# Mutating a minibinder against an aryl-sulfate sulfotransferase

The starting design is an 82-residue minibinder that lays one of its strands alongside a strand of its target, an aryl-sulfate sulfotransferase from Alphaproteobacteria. All structures and effects described here come from computation, not experiment.

Target sequence: METAALAPVLDRRPIKRSVTIAGHATSISLEPMFWQGLQALAQEQGRSLASLVAAIDRIRGDNGLPSAIRQVLYARASERSEKRFSALSPIEPGSPPDH

Starting design: SLRDFLKGYEYQILPSLMYDNYEEKAAAEVSLVVKGQVFLATVYFDEPKDKLDYKRANKYIEKAIDEAIEMAKKEIEEEENQ

In silico complex, binder last:
């Protein structure tokens, strides 16, 4: 892979956004891909972005909040790529939510 | 008033409504864009799901707008004082 092919991924600086979590405004700086990943995960879970971030904040332990968010999103992406073990579970557009 | 703060800036207000399955409540979520920054506020509805209507949704959207402006005002004023 040519090094120039990596440039579009690395030319995205962190974006600071302020989010209300548990009644407190919290500033979070994340690269656009992680903001997009957070929004996608919140939509997948049928919850607000604030609710998702608050849930991560509650379980992050000693991790800084941006680090915890990136780790959650990376783990999710890794699990989706490794779902070969459960390959017989189809994923279709508009699939019913798991109750 | 809090809304008067925005008169000095170009801004966008992007409201949305959703149902949060984990909080088991409807929510108003507002994204305010001002000075190249994004301020996201979420306000949950107090009413049961079966009593929601558009008039009640509007009061929650307005509250979320005010919360987003409050965050923006605090952050921007702190930056301008540095």
């Amino acid at each position: 892979m040519e090094t120039a092919a990596l440039a579009p991924v690395l030319d995205r600086r962190p974006i600071k956004r302020s989010v209300t979590i548990a009644g407190h405004a919290t500033s979070i700086s994340l690269e656009p891909m992680f903001w997009q990943g957070l929004q996608a995960l919140a939509q997948e879970q049928g919850r607000s972005l604030a609710s998702l971030v608050a849930a991560i904040d509650r379980i992050r332990g000693d991790n800084g909040l941006p680090s915890a968010i990136r780790q959650v999103l990376y783990a999710r992406a890794s699990e989706r790529s490794e779902k070969r073990f459960s390959a017989l579970s189809p994923i279709e557009p508009g699939s019913p939510p798991d109750h | 008033s809090l809304r008067d703060f925005l008169k000095g800036y170009e801004y966008q207000i992007l409201p949305s409504l959703m149902y949060d399955n984990y909080e088991e409540k409807a929510a108003a979520e507002v994204s305010l864009v001002v000075k190249g920054q994004v301020f996201l506020a979420t306000v949950y509805f107090d009413e049961p799901k079966d009593k929601l209507d558009y008039k009640r949704a509007n009061k929650y959207i307005e509250k979320a707008i005010d919360e987003a402006i409050e965050m923006a005002k605090k952050e921007i004023e702190e930056e301008e004082n540095q």

On the binder's third strand, V38 and L40 form backbone hydrogen bonds with the target stretch from S18 to T20. Binder residues M18, D20, N21, Y22 and Y44 meet a second patch, target Q45 to S48. From the binder's second helix, M71 rests against target S18 and A25, and E75 forms a salt bridge with target K16.

Mutations are always in the binder, and each mutant is compared with the parent sequence, the best design up to that point.

## F to Q at position 39, L to F at position 40, E to Q at position 75

Predicted affinity decreases. In the parent, F39 lies against target S18, L40 against target L49, and E75 pairs with target K16. The mutant cannot be placed reliably, so the fate of these contacts is unknown, and the starting design stays.

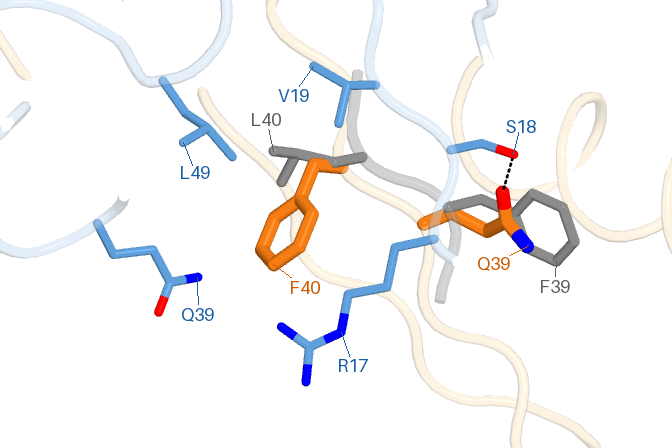
Binder L to F at position 40 and F to Q at position 39, with old side chains gray, new ones orange, and target R17, S18, V19 and L49 blue. Dashes in these pictures mark polar contacts in a single prediction; the discussion ignores those that don't recur across predictions.

## M to A at position 18, M to L at position 71

This pair is expected to reduce affinity sharply. Alanine removes most of the side chain that covered target R47 and S48, while leucine puts a branch near target S18 and A25. Either could spoil the packing, but there is no dependable model to tell.

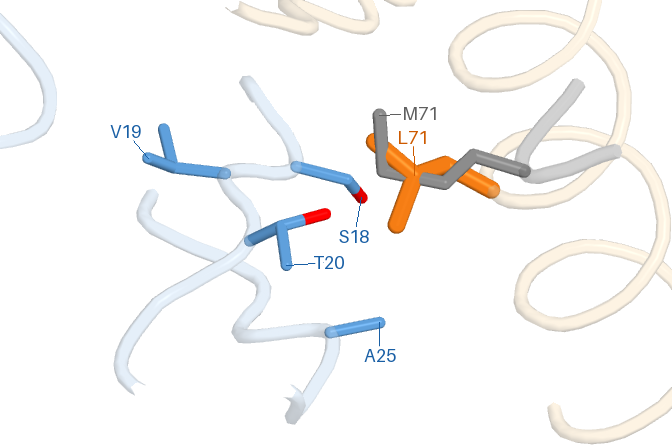
M to L at position 71, near target S18, T20 and A25.

## Y to A at position 22, L to I at position 40

Predicted affinity increases. Binder A22 still touches target R47, though it gives up the tyrosine's contact with target Q45. I40 keeps the strand pairing and leans on target V19 instead of L49. Isoleucine's preference for strands may help, although the two effects cannot be separated. Both mutations enter the parent sequence.

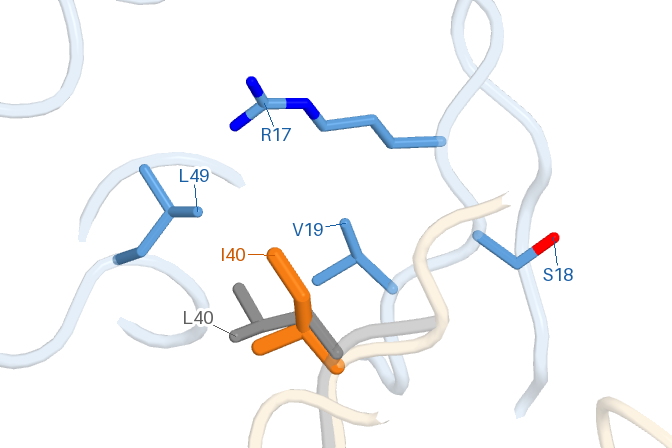
L to I at position 40, with target S18, V19 and L49.

## N to K at position 21, S to F at position 31, E to R at position 75

Together these are predicted to be harmful. K21 keeps the backbone pairing with target G46 but loses asparagine's additional hydrogen bond, and R75 puts a positive charge beside target K16 in place of the salt bridge. F31 grazes target R17 and L49, and binder E29 gains a hydrogen bond to the L49 backbone, apparently too little to compensate.

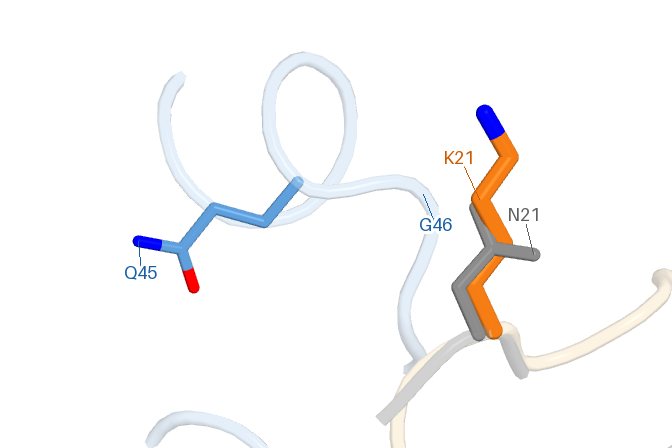
N to K at position 21, beside target Q45 and G46.

## K to R at position 25, M to N at position 71

The mutant is expected to have reduced affinity. Position 25 makes no lasting contact in either form. N71 trades packing against target S18 and A25 for a hydrogen bond to target T20, and binder I40 loses touch with target V19. The new bond may not repay the lost packing.

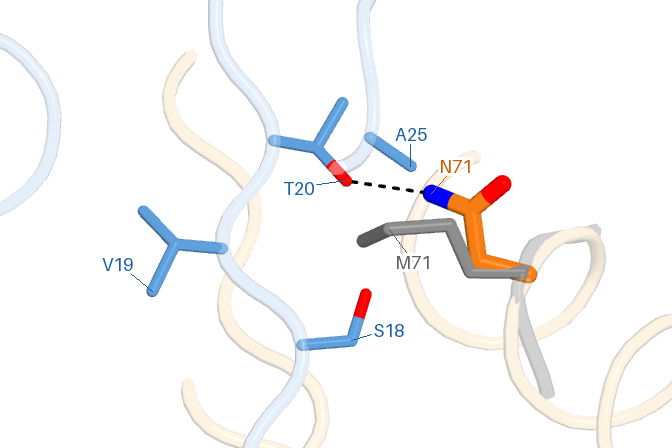
M to N at position 71, with target S18, T20 and A25.

## A to E at position 41, E to R at position 75

This combination is predicted to be helpful. Where alanine only brushed target T20, E41 lies against it and hydrogen-bonds to it. R75 sits near the like charge of target K16 but bonds to target S27, and binder N21 gains a bond to the backbone of target Q45. These additions plausibly outweigh the lost salt bridge. Both mutations are carried forward.

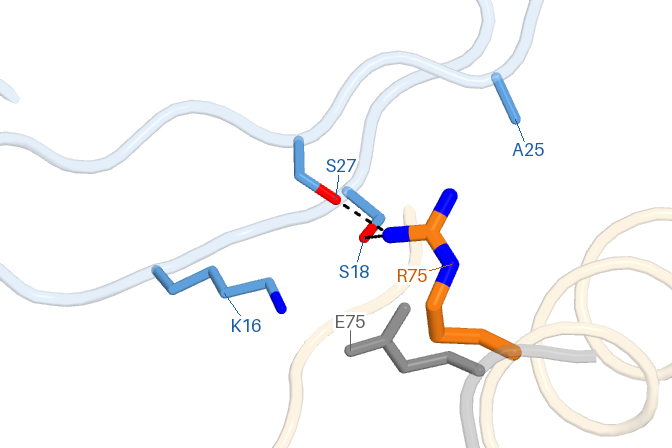
E to R at position 75, with target K16 and S27.

## D to Y at position 20, E to R at position 41

Predicted affinity decreases steeply, and no clear binding arrangement emerges. In the parent, D20 hydrogen-bonds to both the backbone and side chain of target S48, and E41 to target T20. Bulkier residues without a carboxylate probably suit these partners poorly.

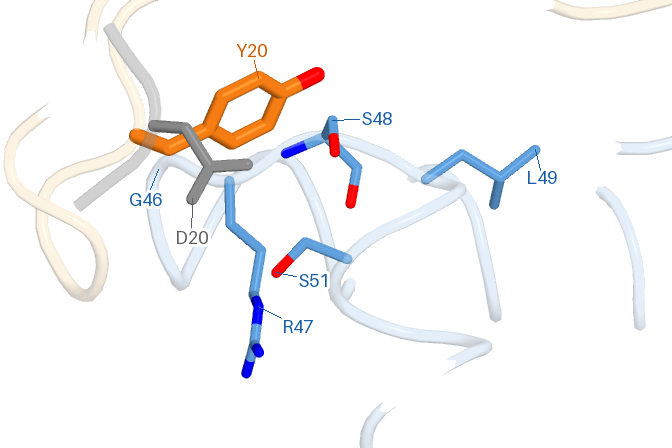
D to Y at position 20, overlaid on the parent's pose by target R47, S48 and S51.

## F to H at position 39, M to T at position 71

These mutations are predicted to be harmless, but bring no clear gain and are not kept. H39 rests on target S18 as phenylalanine did, suggesting that another flat ring can serve. T71 only skims target S18, T20 and A25, so methionine's length seems dispensable.

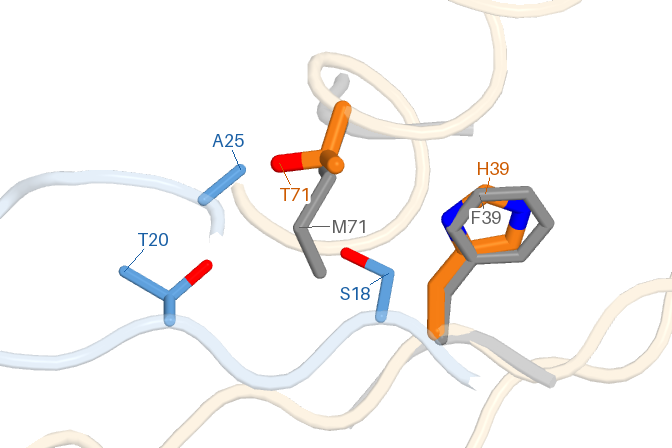
M to T at position 71 and F to H at position 39, with target S18, T20 and A25.

## N to V at position 21, E to I at position 41

A large loss of affinity is predicted. The parent's N21 hydrogen-bonds to target Q45 and G46, and its E41 to target T20. Hydrocarbon side chains cannot form such bonds, a likely cost, though the mutant's placement is too uncertain to confirm it.

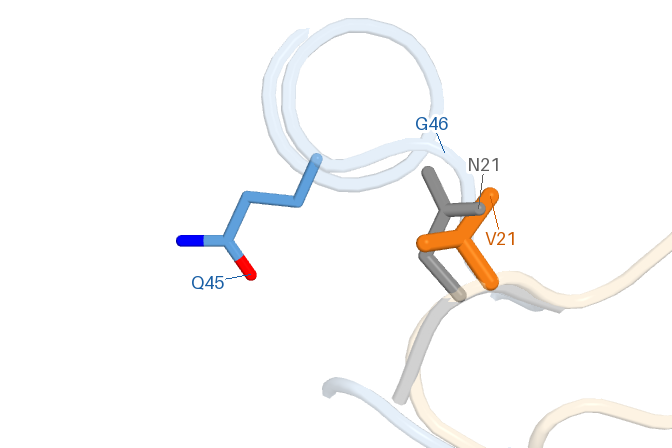
N to V at position 21, beside target Q45 and G46.

## S to F at position 31, E to A at position 67, M to V at position 71

This trio is expected to enhance affinity, and the mutant becomes the parent sequence. Unlike serine, F31 lightly touches target R17 and L49. V71 keeps methionine's contact with target A25 but not S18, and position 67 has no steady partner before or after. Binder I40 now reaches target L49 as well as V19, so snugger hydrophobic packing may explain the gain.

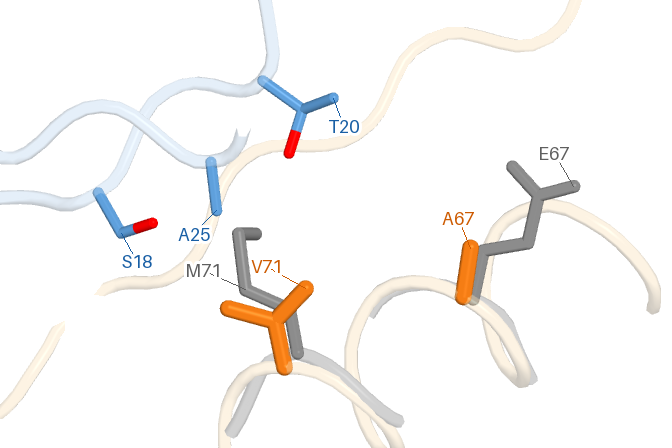
M to V at position 71 and E to A at position 67, with target S18, T20 and A25.

## A to W at position 22, I to Y at position 40, E to Y at position 41

The three are predicted to be very harmful, and leave no trustworthy model of the complex. The parent's A22 meets target R47, I40 fits against target V19 and L49, and E41 bonds to target T20. Large rings may crowd these sites and disturb the strand pairing.

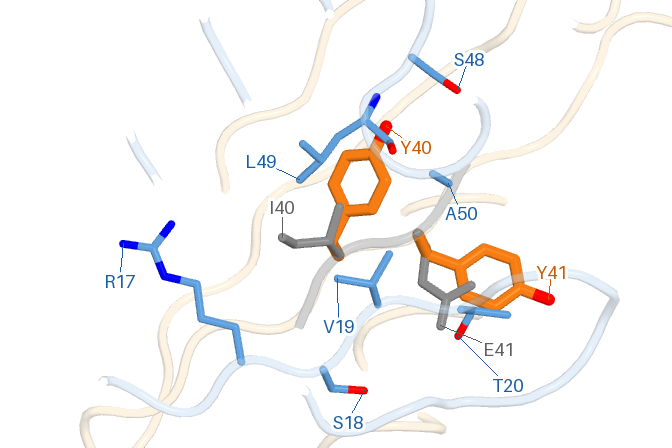
I to Y at position 40 and E to Y at position 41, overlaid on the parent's pose by target V19, T20 and L49.

## Y to E at position 19, F to I at position 31

Predicted affinity decreases greatly. The light contacts of Y19 with target G46 and of F31 with target R17 and L49 disappear, and the binder shifts. Its N21 loses the bond to target Q45, while E29 and I40 both let go of target L49. These peripheral rings may help position the rest of the interface.

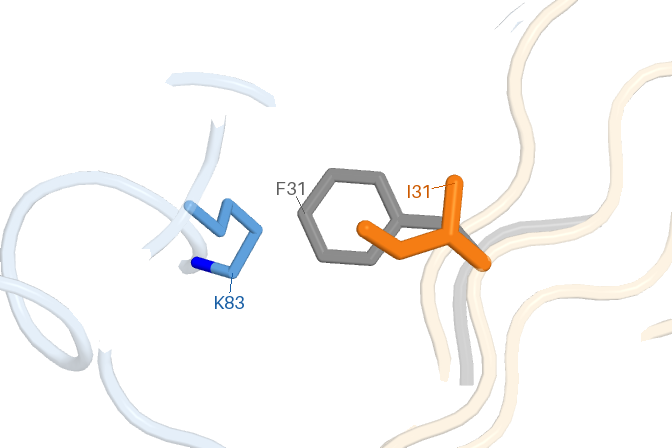
F to I at position 31, with the parent overlaid on the mutant's pose and target K83 drawn.

## D to S at position 20, E to D at position 29

Shortening these side chains is expected to reduce affinity severely. In the parent, D20 bonds to target S48 and E29 to the backbone of target L49. The replacements may fall short of those partners, but where the mutant sits is unresolved.

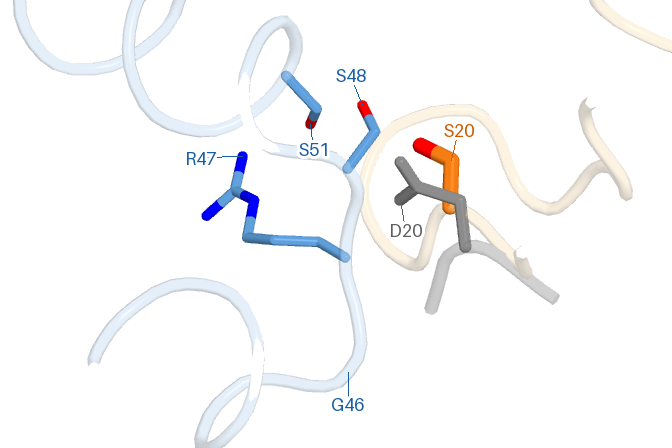
D to S at position 20, overlaid on the parent's pose by target R47, S48 and S51.

## F to I at position 31, Y to D at position 44

The predicted effect is strongly harmful, with no reliable bound structure. Isoleucine removes the ring near target R17 and L49, and aspartate is probably too short to inherit the hydrogen bond from Y44 to target S48.

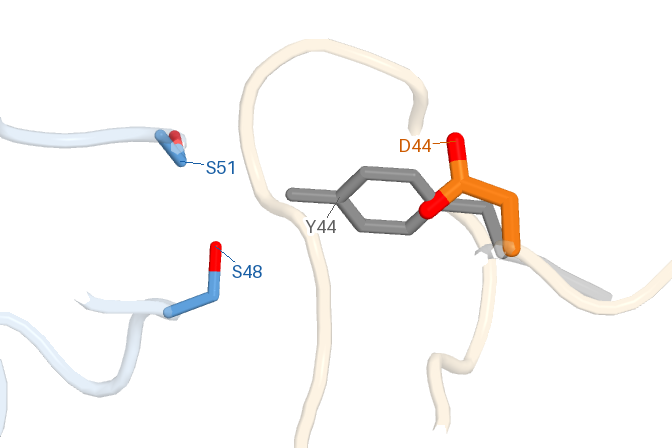
Y to D at position 44, overlaid on the parent's pose by target S48 and S51.

## F to L at position 31, E to Q at position 41

Predicted affinity decreases markedly. Q41 preserves glutamate's contacts with target T20, and L31 loses only a faint touch on target R17 and L49. The ring or the charge may matter, but the contacts do not explain so large a drop.

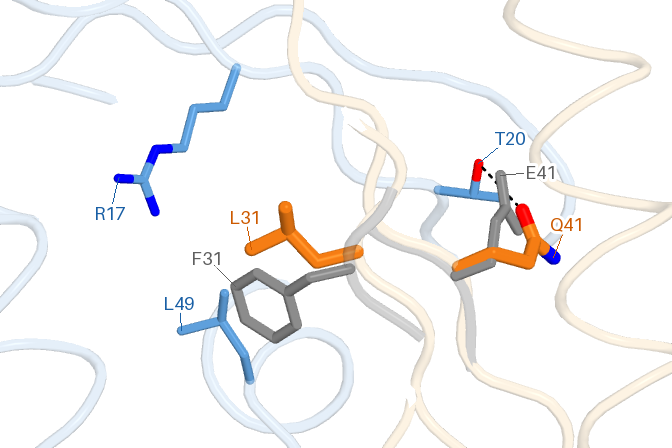
E to Q at position 41 and F to L at position 31, with target R17, T20 and L49.

## Y to I at position 19, E to D at position 29, I to L at position 40

This mutant is expected to bind far more weakly, and its position on the target is uncertain. Leucine at 40 supported strand pairing in the starting design, so suspicion falls more on losing the ring near target G46 or shortening the acid that reaches target L49.

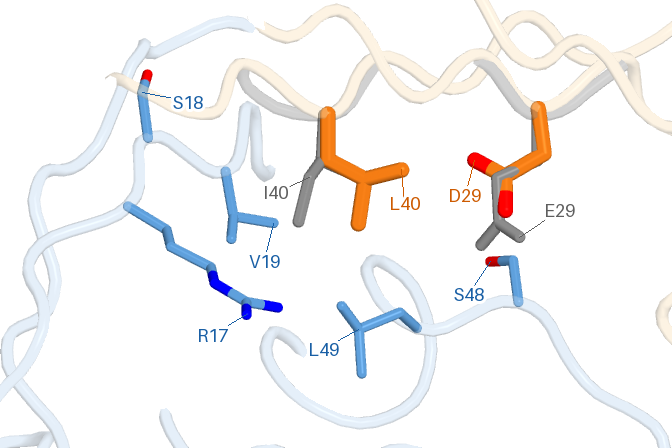
I to L at position 40 and E to D at position 29, overlaid on the parent's pose by target V19, S48 and L49.

## F to W at position 31, R to W at position 75

Predicted affinity is essentially unchanged. W31 settles against target R17 and Q39, whereas phenylalanine made only glancing contacts. W75 loses the bond to target S27 but also removes the like charge near target K16. Gains and losses may cancel, and the parent sequence stays.

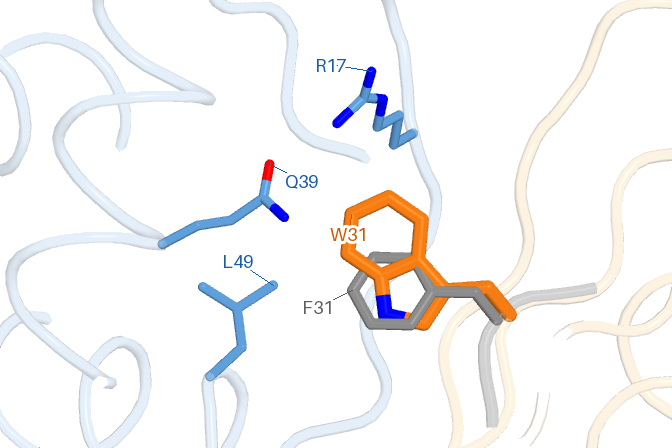
F to W at position 31, with target R17, Q39 and L49.

## The final design and what the target wants

The best design carries A22, F31, I40, E41, A67, V71 and R75. Its interface is modelled with confidence, and its predicted affinity is far higher than that of the starting design.

Final design: SLRDFLKGYEYQILPSLMYDNAEEKAAAEVFLVVKGQVFIETVYFDEPKDKLDYKRANKYIEKAIDAAIEVAKKRIEEEENQ

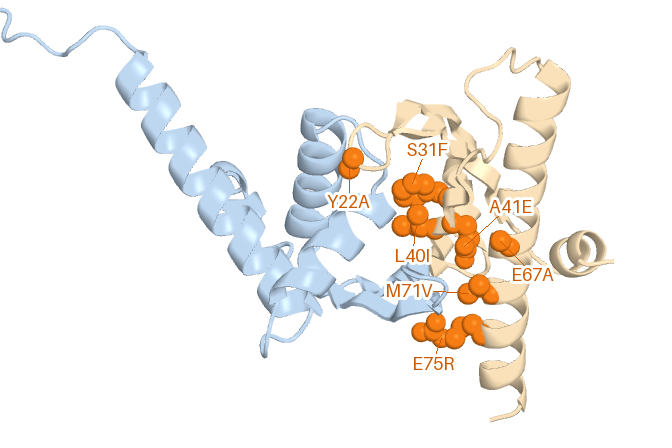
The final complex, with the target pale blue, the binder pale orange and side chains that differ from the start as orange spheres.

The predictions favor a binder that pairs a strand with target S18 to T20 through positions 38 and 40. Isoleucine at 40 suits target V19 and L49, and glutamate at 41 suits target T20. Along target Q45 to L49, they favor polar side chains with enough reach to hydrogen-bond: binder D20, N21, E29 and Y44, with M18 packing alongside. An aromatic ring appears preferable at binder position 31. There is more latitude at 39, where phenylalanine or histidine serves, at 71, where valine or threonine is enough, and at 75, which need not form a salt bridge.

The predictions argue against shortening or replacing those hydrogen-bonding residues, putting large rings at 40, and using leucine or isoleucine at 31. Because every mutant combines several mutations, each of these single-position preferences remains an inference.